Questioning a Nanobody Against Csm2, One Candidate at a Time

The starting design is a nanobody, a single antibody domain, set against Csm2, a protein of the bacterial CRISPR Cms system. The structures and the binding outcomes described here are all computed, not measured. Both chains are numbered sequentially from their first residue.

Target, Csm2: MKKCVEKAEAVITSLQKNRIKGITTNKLRNLLSLTNFLFDMSRQEGDVLSEEMQERVAYTRMRFAYEAGRDQEVKEFIEKAELMTVMKAIGNSKSRLEQFCRYMESLVGFHKFYFESEGR

Starting nanobody: EVQLVESGGGLVQPGGSLRLSCTASGMVSDIIAMGWYRQAPGNQRELAATILSLGRTKYADSVKGRFTISRDKNTVYLQMNSLKPEDTAVYYCHLYRISEGLRLVDYWGQGTQVTVSS

Predicted complex (target, then binder):
């Protein structure tokens, strides 16, 4: 994905356009902390992710599914941003993992400008 | 290191116009937003205008209809028309992007004085 930033803006715009109060800043940052952890660990990996790193990605994907199951705002965000599909597509690729992490940062960045009103 | 180079401020009479420009120097990628914040003496810095990656703009209510923001690659422009004394402030160029370390980072210019006075 060569334009993660543009895809992220389109997703956030779509969420705002439906007039749904989207995921709160706190909930979004909780998801971001999980992906920041993956990026930090990936710095020690070669272009092909170790089996251990692939298991960490799979675990993070399960954590996203868990959060979606317990919170409708988180579920809607994860579905609109297609995060389950994007994480599954990482496979053993460090490049795709980094693109996923960049995508998550972009979503957080655009959320600031589209939904920042009450500190939710 | 990203640097923001601002120009276009100055002294103008009420009703006049000014055009601010700001260029982000260096290798700049993953831009979320560029724009201007302003700060009058005794006040907090506030958003004046910003433009996002796909071209959506946001304006403070106080400048809507009078200011127009636009962007060409790494350069952002603020056309300020029908200026009022209350627009007097230091205008700071702002860049919001994802750094090479994959973190959201704010960059600020040194500020450009705009003074609207007869």
């Amino acid at each position: 994905m060569k334009k993660c930033v543009e895809k992220a803006e389109a997703v956030i715009t779509s969420l705002q356009k439906n007039r749904i109060k989207g995921i709160t800043t706190n909930k979004l940052r909780n998801l971001l902390s999980l992906t920041n952890f993956l990026f930090d660990m990936s710095r020690q990996e070669g272009d092909v992710l170790s089996e251990e790193m692939q298991e960490r990605v799979a675990y993070t994907r399960m954590r996203f599914a868990y959060e979606a199951g317990r919170d409708q705002e988180v579920k809607e965000f994860i579905e609109k941003a297609e995060l389950m599909t994007v994480m599954k597509a990482i496979g053993n690729s460090k490049s795709r993992l980094e693109q996923f992490c960049r995508y998550m940062e972009s979503l957080v960045g655009f959320h600031k400008f589209y939904f920042e009103s009450e500190g939710r | 290191e990203v640097q923001l180079v601002e120009s276009g401020g100055g002294l103008v009479q009420p009703g006049g116009s000014l055009r601010l420009s700001c260029t982000a120097s260096g290798m700049v990628s993953d831009i979320i937003a560029m724009g201007w914040y302003r700060q009058a003496p005794g006040n907090q810095r506030e958003l004046a205008a910003t433009i996002l990656s796909l071209g959506r703009t946001k304006y403070a209510d106080s400048v809507k209809g009078r200011f127009t923001i636009s962007r060409d690659k790494n350069t952002v422009y603020l056309q300020m028309n029908s200026l009022k004394p209350e627009d007097t402030a230091v205008y700071y160029c702002h860049l919001y992007r994802i750094s090479e370390g994959l973190r959201l980072v704010d960059y600020w210019g040194q500020g450009t004085q705009v003074t609207v006075s007869s």

How does it sit? All three binding loops rest on a largely helical surface. In CDR1, Asp30 forms a salt bridge with the target's Arg102, while Ile32 and Ala33 pack on target residues that include Phe113. In CDR2, Leu52 meets the target's Phe110, Phe113 and Tyr114, and Leu54 packs on its Glu6 and Glu9. In CDR3, Tyr96 packs on the target's Gly109, Lys112 and Phe113, Leu102 on its Phe39 and Arg102, and Arg103 pairs with its Asp40. This is the parent sequence, the one each candidate is compared with unless a better one replaces it.

1. Q: What do S29I + I98V do, one in CDR1 and one in CDR3?
A: The candidate is disfavored by the calculation, so the parent sequence stands. Neither Ser29 nor Ile29 has a steady target contact. Ile98 packs on the target's Glu105 and Ser106; Val98 keeps only Glu105, perhaps because it is smaller.

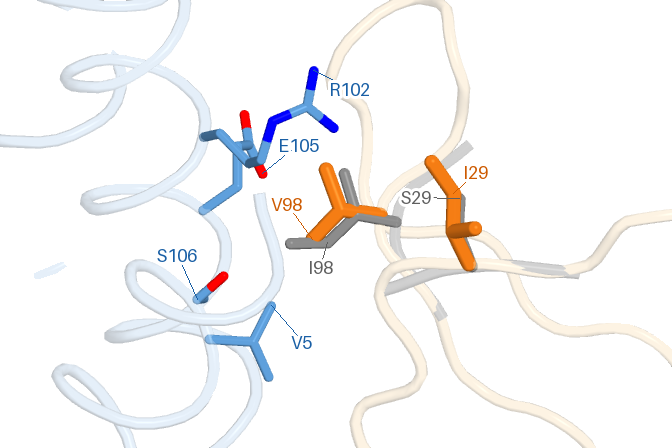
S29I and I98V, with old side chains gray, new ones orange, and target residues including Arg102, Glu105 and Ser106 blue. In every panel, a dashed line is a polar contact in that particular model; a bond that most other predictions lack is treated as absent in the text.

2. Q: What if S29I is joined by R56N in CDR2 and L102V in CDR3?
A: This candidate is more likely to bind, by the model, and all three substitutions carry forward. Arg56 hydrogen-bonds to the target's Gln16 and packs on its Tyr114; Asn56 hydrogen-bonds to Glu9 and Tyr114 instead. Val102 still packs on the target's Phe39 and Arg102, and adds Cys101. Ile29 only grazes Met1. The short, polar asparagine may suit its spot, but the three changes are not separated.

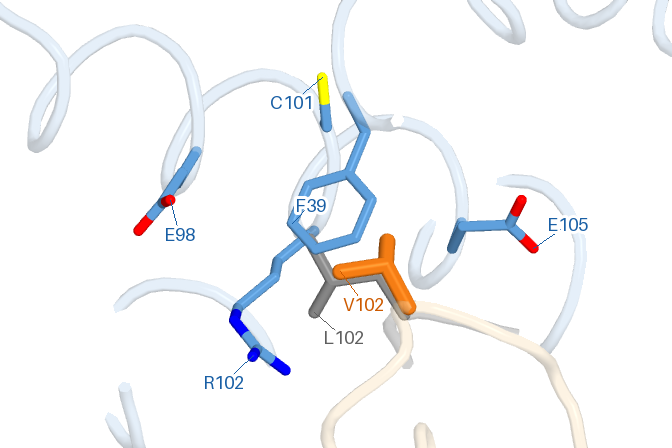
L102V beside the target's Phe39, Cys101 and Arg102.

3. Q: From this new parent sequence, what follows from I29V + I32T + Y96N?
A: The calculation disfavors it, and nothing is carried forward. Ile32 packs on the target's Ser106, Gly109, Phe110 and Phe113, whereas Thr32 reaches only Val5 and Phe110. Tyr96 loses its packing on Gly109 and Lys112, leaving Asn96 a faint touch on Phe113. Smaller, more polar side chains probably fill this greasy patch less well.

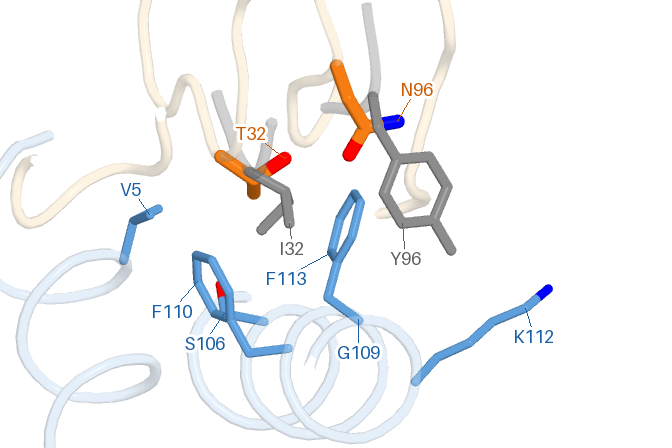
I32T and Y96N near the target's Gly109, Phe110, Lys112 and Phe113.

4. Q: How does S53G + Y96Q + L104P fare, with one change in CDR2 and two in CDR3?
A: It is strongly disfavored by the calculation; the parent sequence is kept. Gly53 retains a backbone hydrogen bond to the target's Glu9 but loses the side-chain one and the packing on Phe110. Gln96 barely meets Phe113, and Pro104 gives up Val108 and Gly109. Lost side-chain contact is a likely cause, though the shares cannot be divided.

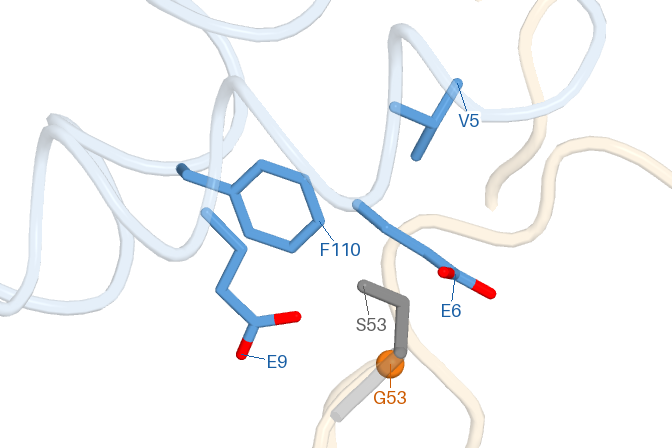
S53G beside the target's Glu6, Glu9 and Phe110.

5. Q: Would S53I + Y96F, two greasier side chains, serve better?
A: By the model, this candidate is less likely to bind, and the parent sequence remains. Phe96 packs on the same target residues as Tyr96: Gly109, Lys112 and Phe113. Ile53 packs on Glu9 and Phe110 and keeps the backbone hydrogen bond to Glu9, but its side chain cannot replace serine's hydrogen bond there. That loss may matter.

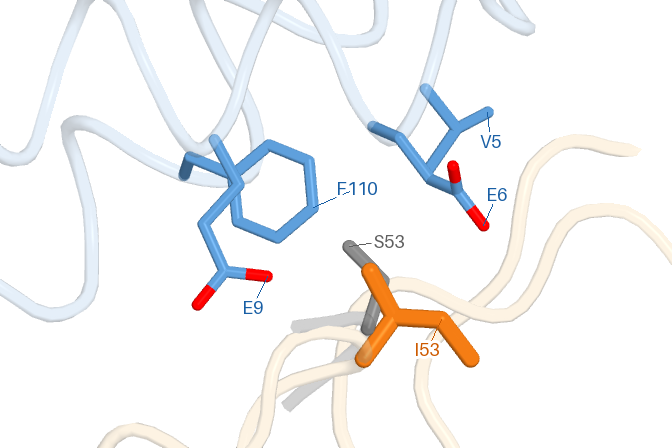
S53I beside the target's Glu9 and Phe110.

6. Q: What happens in CDR3 with I98N + G101L + V102Y?
A: The candidate is much less likely to bind, by the model, so none of it is kept. Asn98 trades packing on the target's Glu105 and Ser106 for a side-chain hydrogen bond to the backbone of Arg102. Leu101 touches Phe39 no more firmly than Gly101 does. Tyr102 still packs on Phe39 and Arg102. The polar asparagine may be a poor exchange for isoleucine's packing.

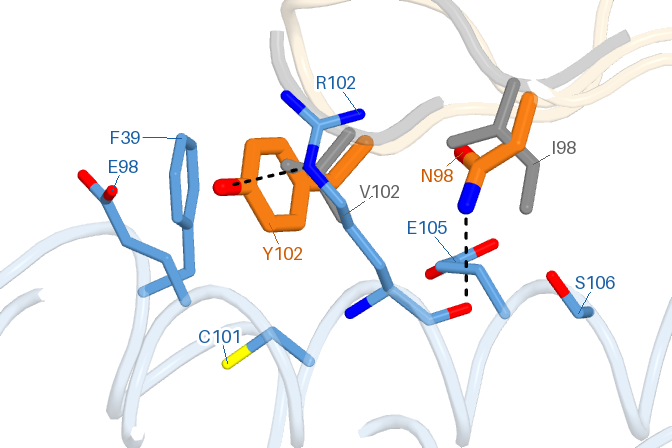
I98N and V102Y near the target's Phe39, Arg102, Glu105 and Ser106.

7. Q: Does V102Y look different when paired with A33F in CDR1?
A: No: the calculation strongly disfavors this pair too, and the parent sequence stays. Phe33 packs on the target's Phe113, just as Ala33 does, while Tyr102 contacts Glu98, Cys101 and Arg102 but not Phe39. Nearby, the binder's Ile32 loses Phe113 and Ser53 loses Phe110. Added bulk may disturb these neighbors, but which substitution is responsible is unclear.

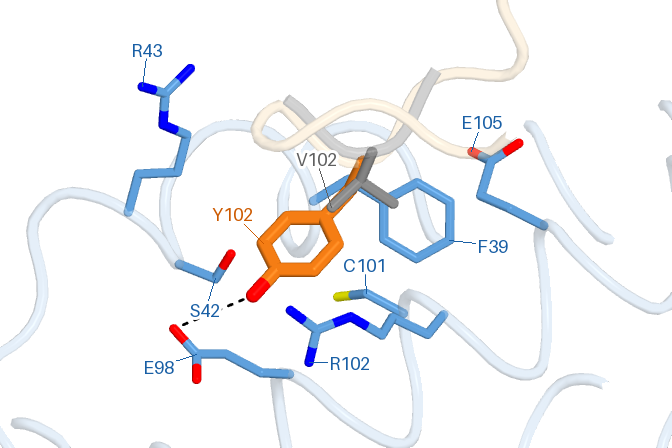
V102Y among the target's Phe39, Glu98, Cys101 and Arg102.

8. Q: And Y96V + S99P + V102T, all in CDR3?
A: Far less likely to bind, by the model; the parent sequence is unchanged. Val96 keeps the target's Phe113 but not Gly109 or Lys112. Pro99 keeps its backbone hydrogen bond to Arg102, and Thr102 still packs on Phe39 and Arg102. The clearest loss is at position 96, where valine is probably too small to cover what tyrosine covers.

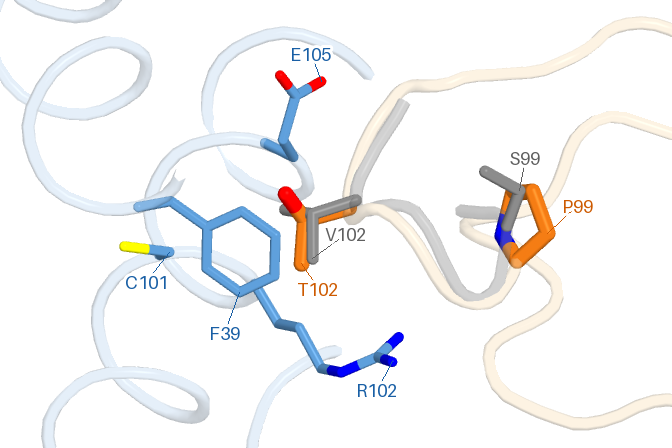
S99P and V102T near the target's Phe39, Cys101 and Arg102.

9. Q: What becomes of CDR2 under L52E + L54F?
A: The candidate is strongly disfavored by the calculation and is not carried forward. In the parent sequence, Leu52 packs on the target's Phe110 and Phe113, and Leu54 on Glu6, Glu9 and Ala10. The model finds no dependable placement for the variant, so there are no new contacts to read. A charged glutamate facing two phenylalanines is a plausible problem.

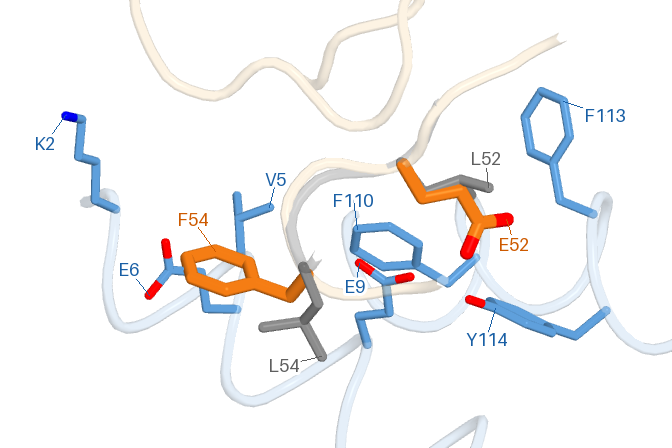
L52E and L54F laid onto the earlier pose, near the target's Glu6, Glu9, Phe110 and Phe113.

10. Q: What if CDR3 is trimmed with I98V + V102G?
A: This one is favored by the calculation and becomes the parent sequence. Val98 gives up the target's Ser106 but packs on Arg102 and Glu105 and gains a backbone hydrogen bond to Arg102. Gly102 leaves only light touches where Val102 packed. Elsewhere, Leu104 gains a backbone hydrogen bond to Glu105, and Arg103 packs on Asn36. Less bulk at 102 may leave room for these contacts, though the pair is not separated.

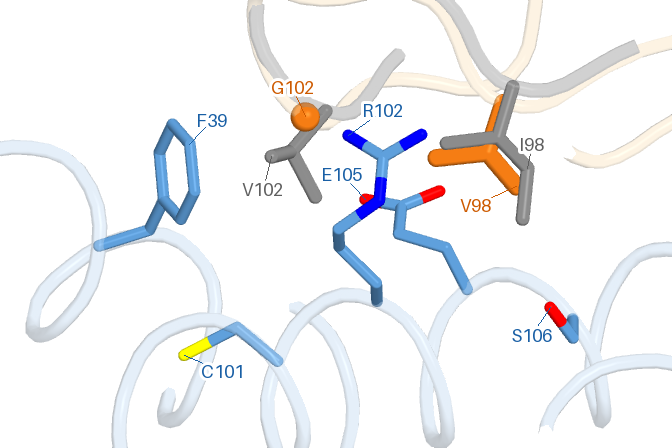
I98V and V102G near the target's Phe39, Arg102, Glu105 and Ser106.

11. Q: Now S53I + Y96F return, with G102V added. Does the new setting help them?
A: The candidate is less likely to bind, by the model, and the parent sequence holds. Val102 regains packing on the target's Phe39, Cys101, Arg102 and Glu105, yet Val98 no longer packs on Arg102. Ile53 again lacks serine's side-chain hydrogen bond to Glu9, a possible cost in both settings.

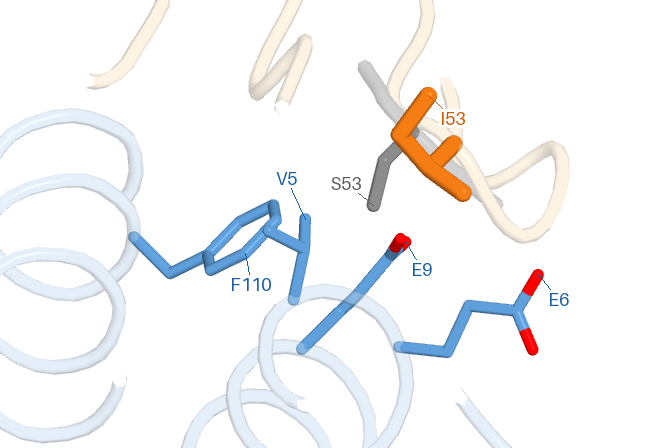
S53I beside the target's Glu6, Glu9 and Phe110.

12. Q: Can larger side chains work in L54F + Y96W + G102R?
A: The calculation strongly disfavors them, and none is kept. Again the model gives no trustworthy placement, so the loss cannot be traced to particular contacts. Each side chain is bulkier than the one it replaces, and crowding is a reasonable guess, no more.

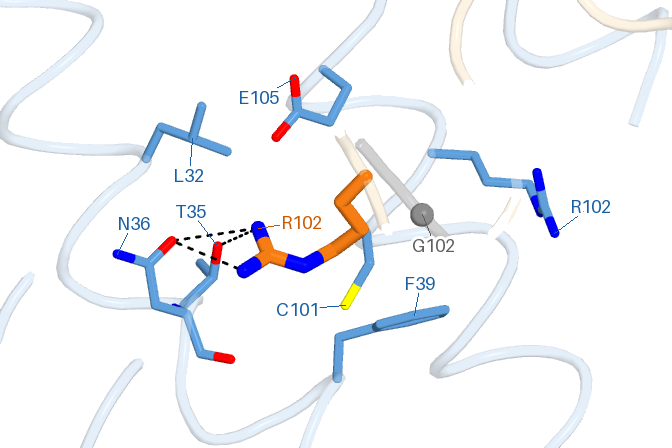
G102R near the target's Asn36, Phe39, Arg102 and Glu105.

13. Q: What do D30Y + S53A + L104P change, one in each loop?
A: The candidate is much less likely to bind, by the model; the parent sequence stays. Tyr30 packs on the target's Met1, Val5 and Arg102 but, being uncharged, loses the salt bridge to Arg102. Ala53 loses the side-chain hydrogen bond to Glu9. Pro104 loses its backbone hydrogen bond to Glu105 and its packing on Val108 and Gly109. The missing charge pair is one likely contributor.

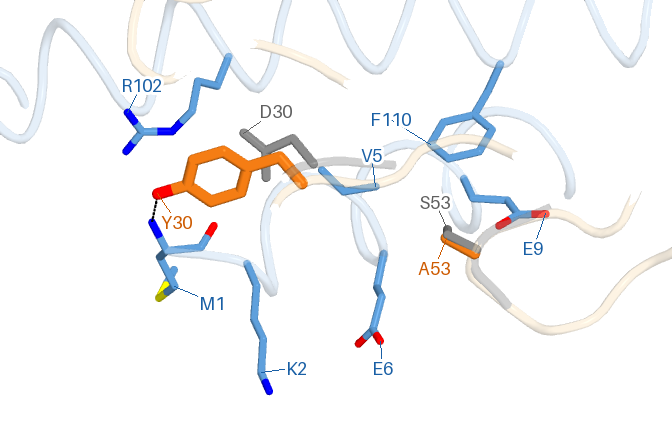
D30Y and S53A near the target's Met1, Val5, Glu9, Arg102 and Phe110.

14. Q: Would tryptophan do better at position 30, in D30W + T50I?
A: It is strongly disfavored by the calculation, so the parent sequence is retained. Trp30 packs on the target's Arg102 without the salt bridge, while Ile50 keeps threonine's contact with Phe113. The backbone hydrogen bonds from Val98 and Ser99 to Arg102 also vanish. An aromatic ring probably does not make up for aspartate's charge.

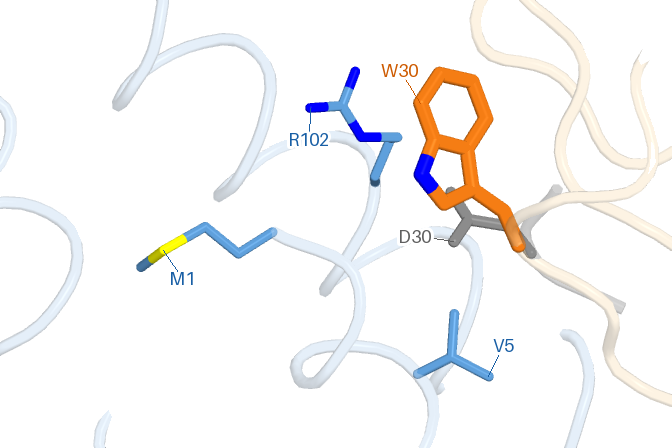
D30W beside the target's Met1, Val5 and Arg102.

15. Q: What if position 30 is simply emptied, with D30G + S53A?
A: This candidate is disfavored by the calculation, and the parent sequence continues. Gly30 just brushes the target's Met1 and Val5, and the salt bridge to Arg102 is gone. Ala53 keeps its packing on Phe110 and its backbone hydrogen bond to Glu9, but not the side-chain bond. Both losses fit the result; neither is isolated.

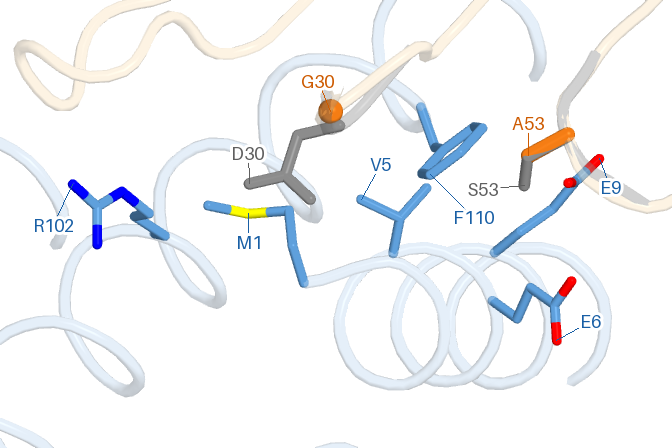
D30G and S53A near the target's Val5, Glu9, Arg102 and Phe110.

16. Q: Moving to the far part of CDR3, what of G101I + R103H?
A: By the model, it is less likely to bind, and the parent sequence is unaltered. Ile101 touches the target's Phe39 and Arg43 as lightly as Gly101 does. Arg103 packs on Asn36 and pairs with Asp40; His103 barely reaches Asp40. Histidine is shorter and less reliably charged, which may explain the loss.

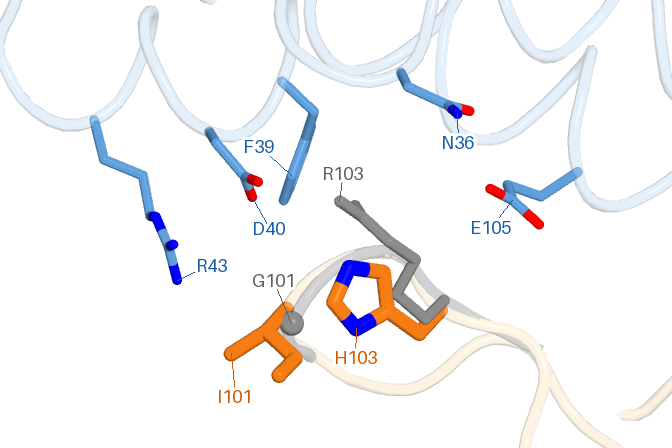
G101I and R103H near the target's Asn36, Phe39, Asp40 and Arg43.

17. Q: What do the charged and aromatic side chains of L54K + N56Y + V98E bring?
A: The candidate is strongly disfavored by the calculation, and the parent sequence remains. The modelled binder moves to another site, where Lys54 pairs with the target's Glu51, Tyr56 packs on Glu55, Arg56 and Tyr59, and Glu98 pairs with Arg61 and Lys88. The original contacts are abandoned. Charge in place of greasy Leu54 and Val98 may weaken the original fit.

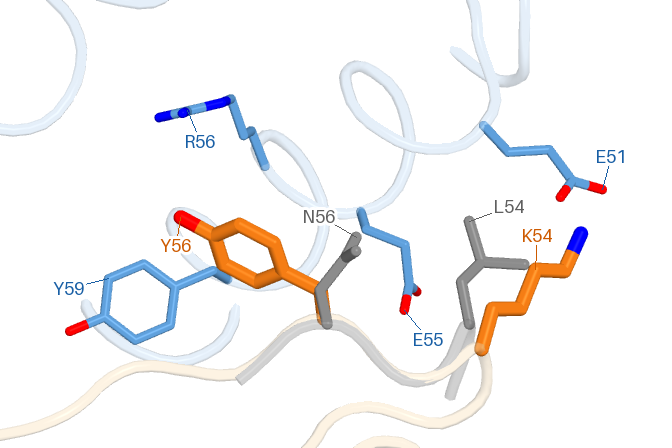
L54K and N56Y, with the old binder laid onto the new pose, near the target's Glu51, Glu55, Arg56 and Tyr59.

18. Q: Can Y96K + V98H + G102K gain from new polar contacts?
A: The model makes it much less likely to bind; the parent sequence is untouched. His98 hydrogen-bonds to the target's Ser106 and to the backbone of Arg102, and Lys102 forms a salt bridge with Glu105. But Lys96 keeps only Phe113, losing Gly109 and Lys112. Placing a positive charge near the target's Lys112 may be costly.

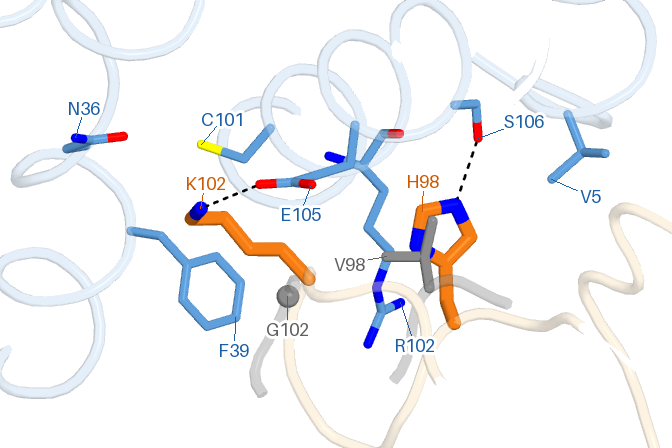
V98H and G102K near the target's Phe39, Arg102, Glu105 and Ser106.

The best design is therefore the parent sequence set by the tenth candidate. It differs from the start by S29I + R56N + I98V + L102G and is far more likely to bind than the start, by the model.

Final nanobody: EVQLVESGGGLVQPGGSLRLSCTASGMVIDIIAMGWYRQAPGNQRELAATILSLGNTKYADSVKGRFTISRDKNTVYLQMNSLKPEDTAVYYCHLYRVSEGGRLVDYWGQGTQVTVSS

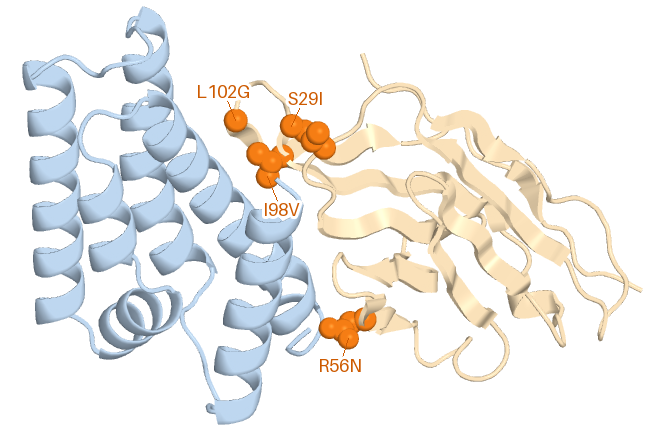
The whole final complex, with the target pale blue, the binder pale orange, and the side chains that differ from the start as orange spheres.

What does this target want from a binder? The predictions favor a greasy center with polar anchors around it. Toward the target's Phe110 and Phe113, they favor Ile32, Ala33 and Leu52, with Tyr96 reaching Gly109 and Lys112 as well. Every replacement tried at 96 sits in a losing candidate, including phenylalanine, which keeps most of the contacts; each had companions, so the doubt stays.

Around that center, the predictions favor Asp30 for the target's Arg102, Arg103 for its Asp40, and a small serine at 53 for its Glu9. Leu54 is best left greasy and no larger, and Asn56 is favored over arginine as part of a winning set. At 98, valine succeeds beside Gly102 but not in the first candidate, so its value seems to depend on its surroundings. At 102, small and nonpolar is favored: valine and then glycine appear in winning sets, while threonine, tyrosine, arginine and lysine appear only in losing ones.

The predictions advise against proline at 104, charge at 52, 54 or 98, and bulk at 33 or 102. Because every candidate combined substitutions, these are leanings about positions, not proof about single residues.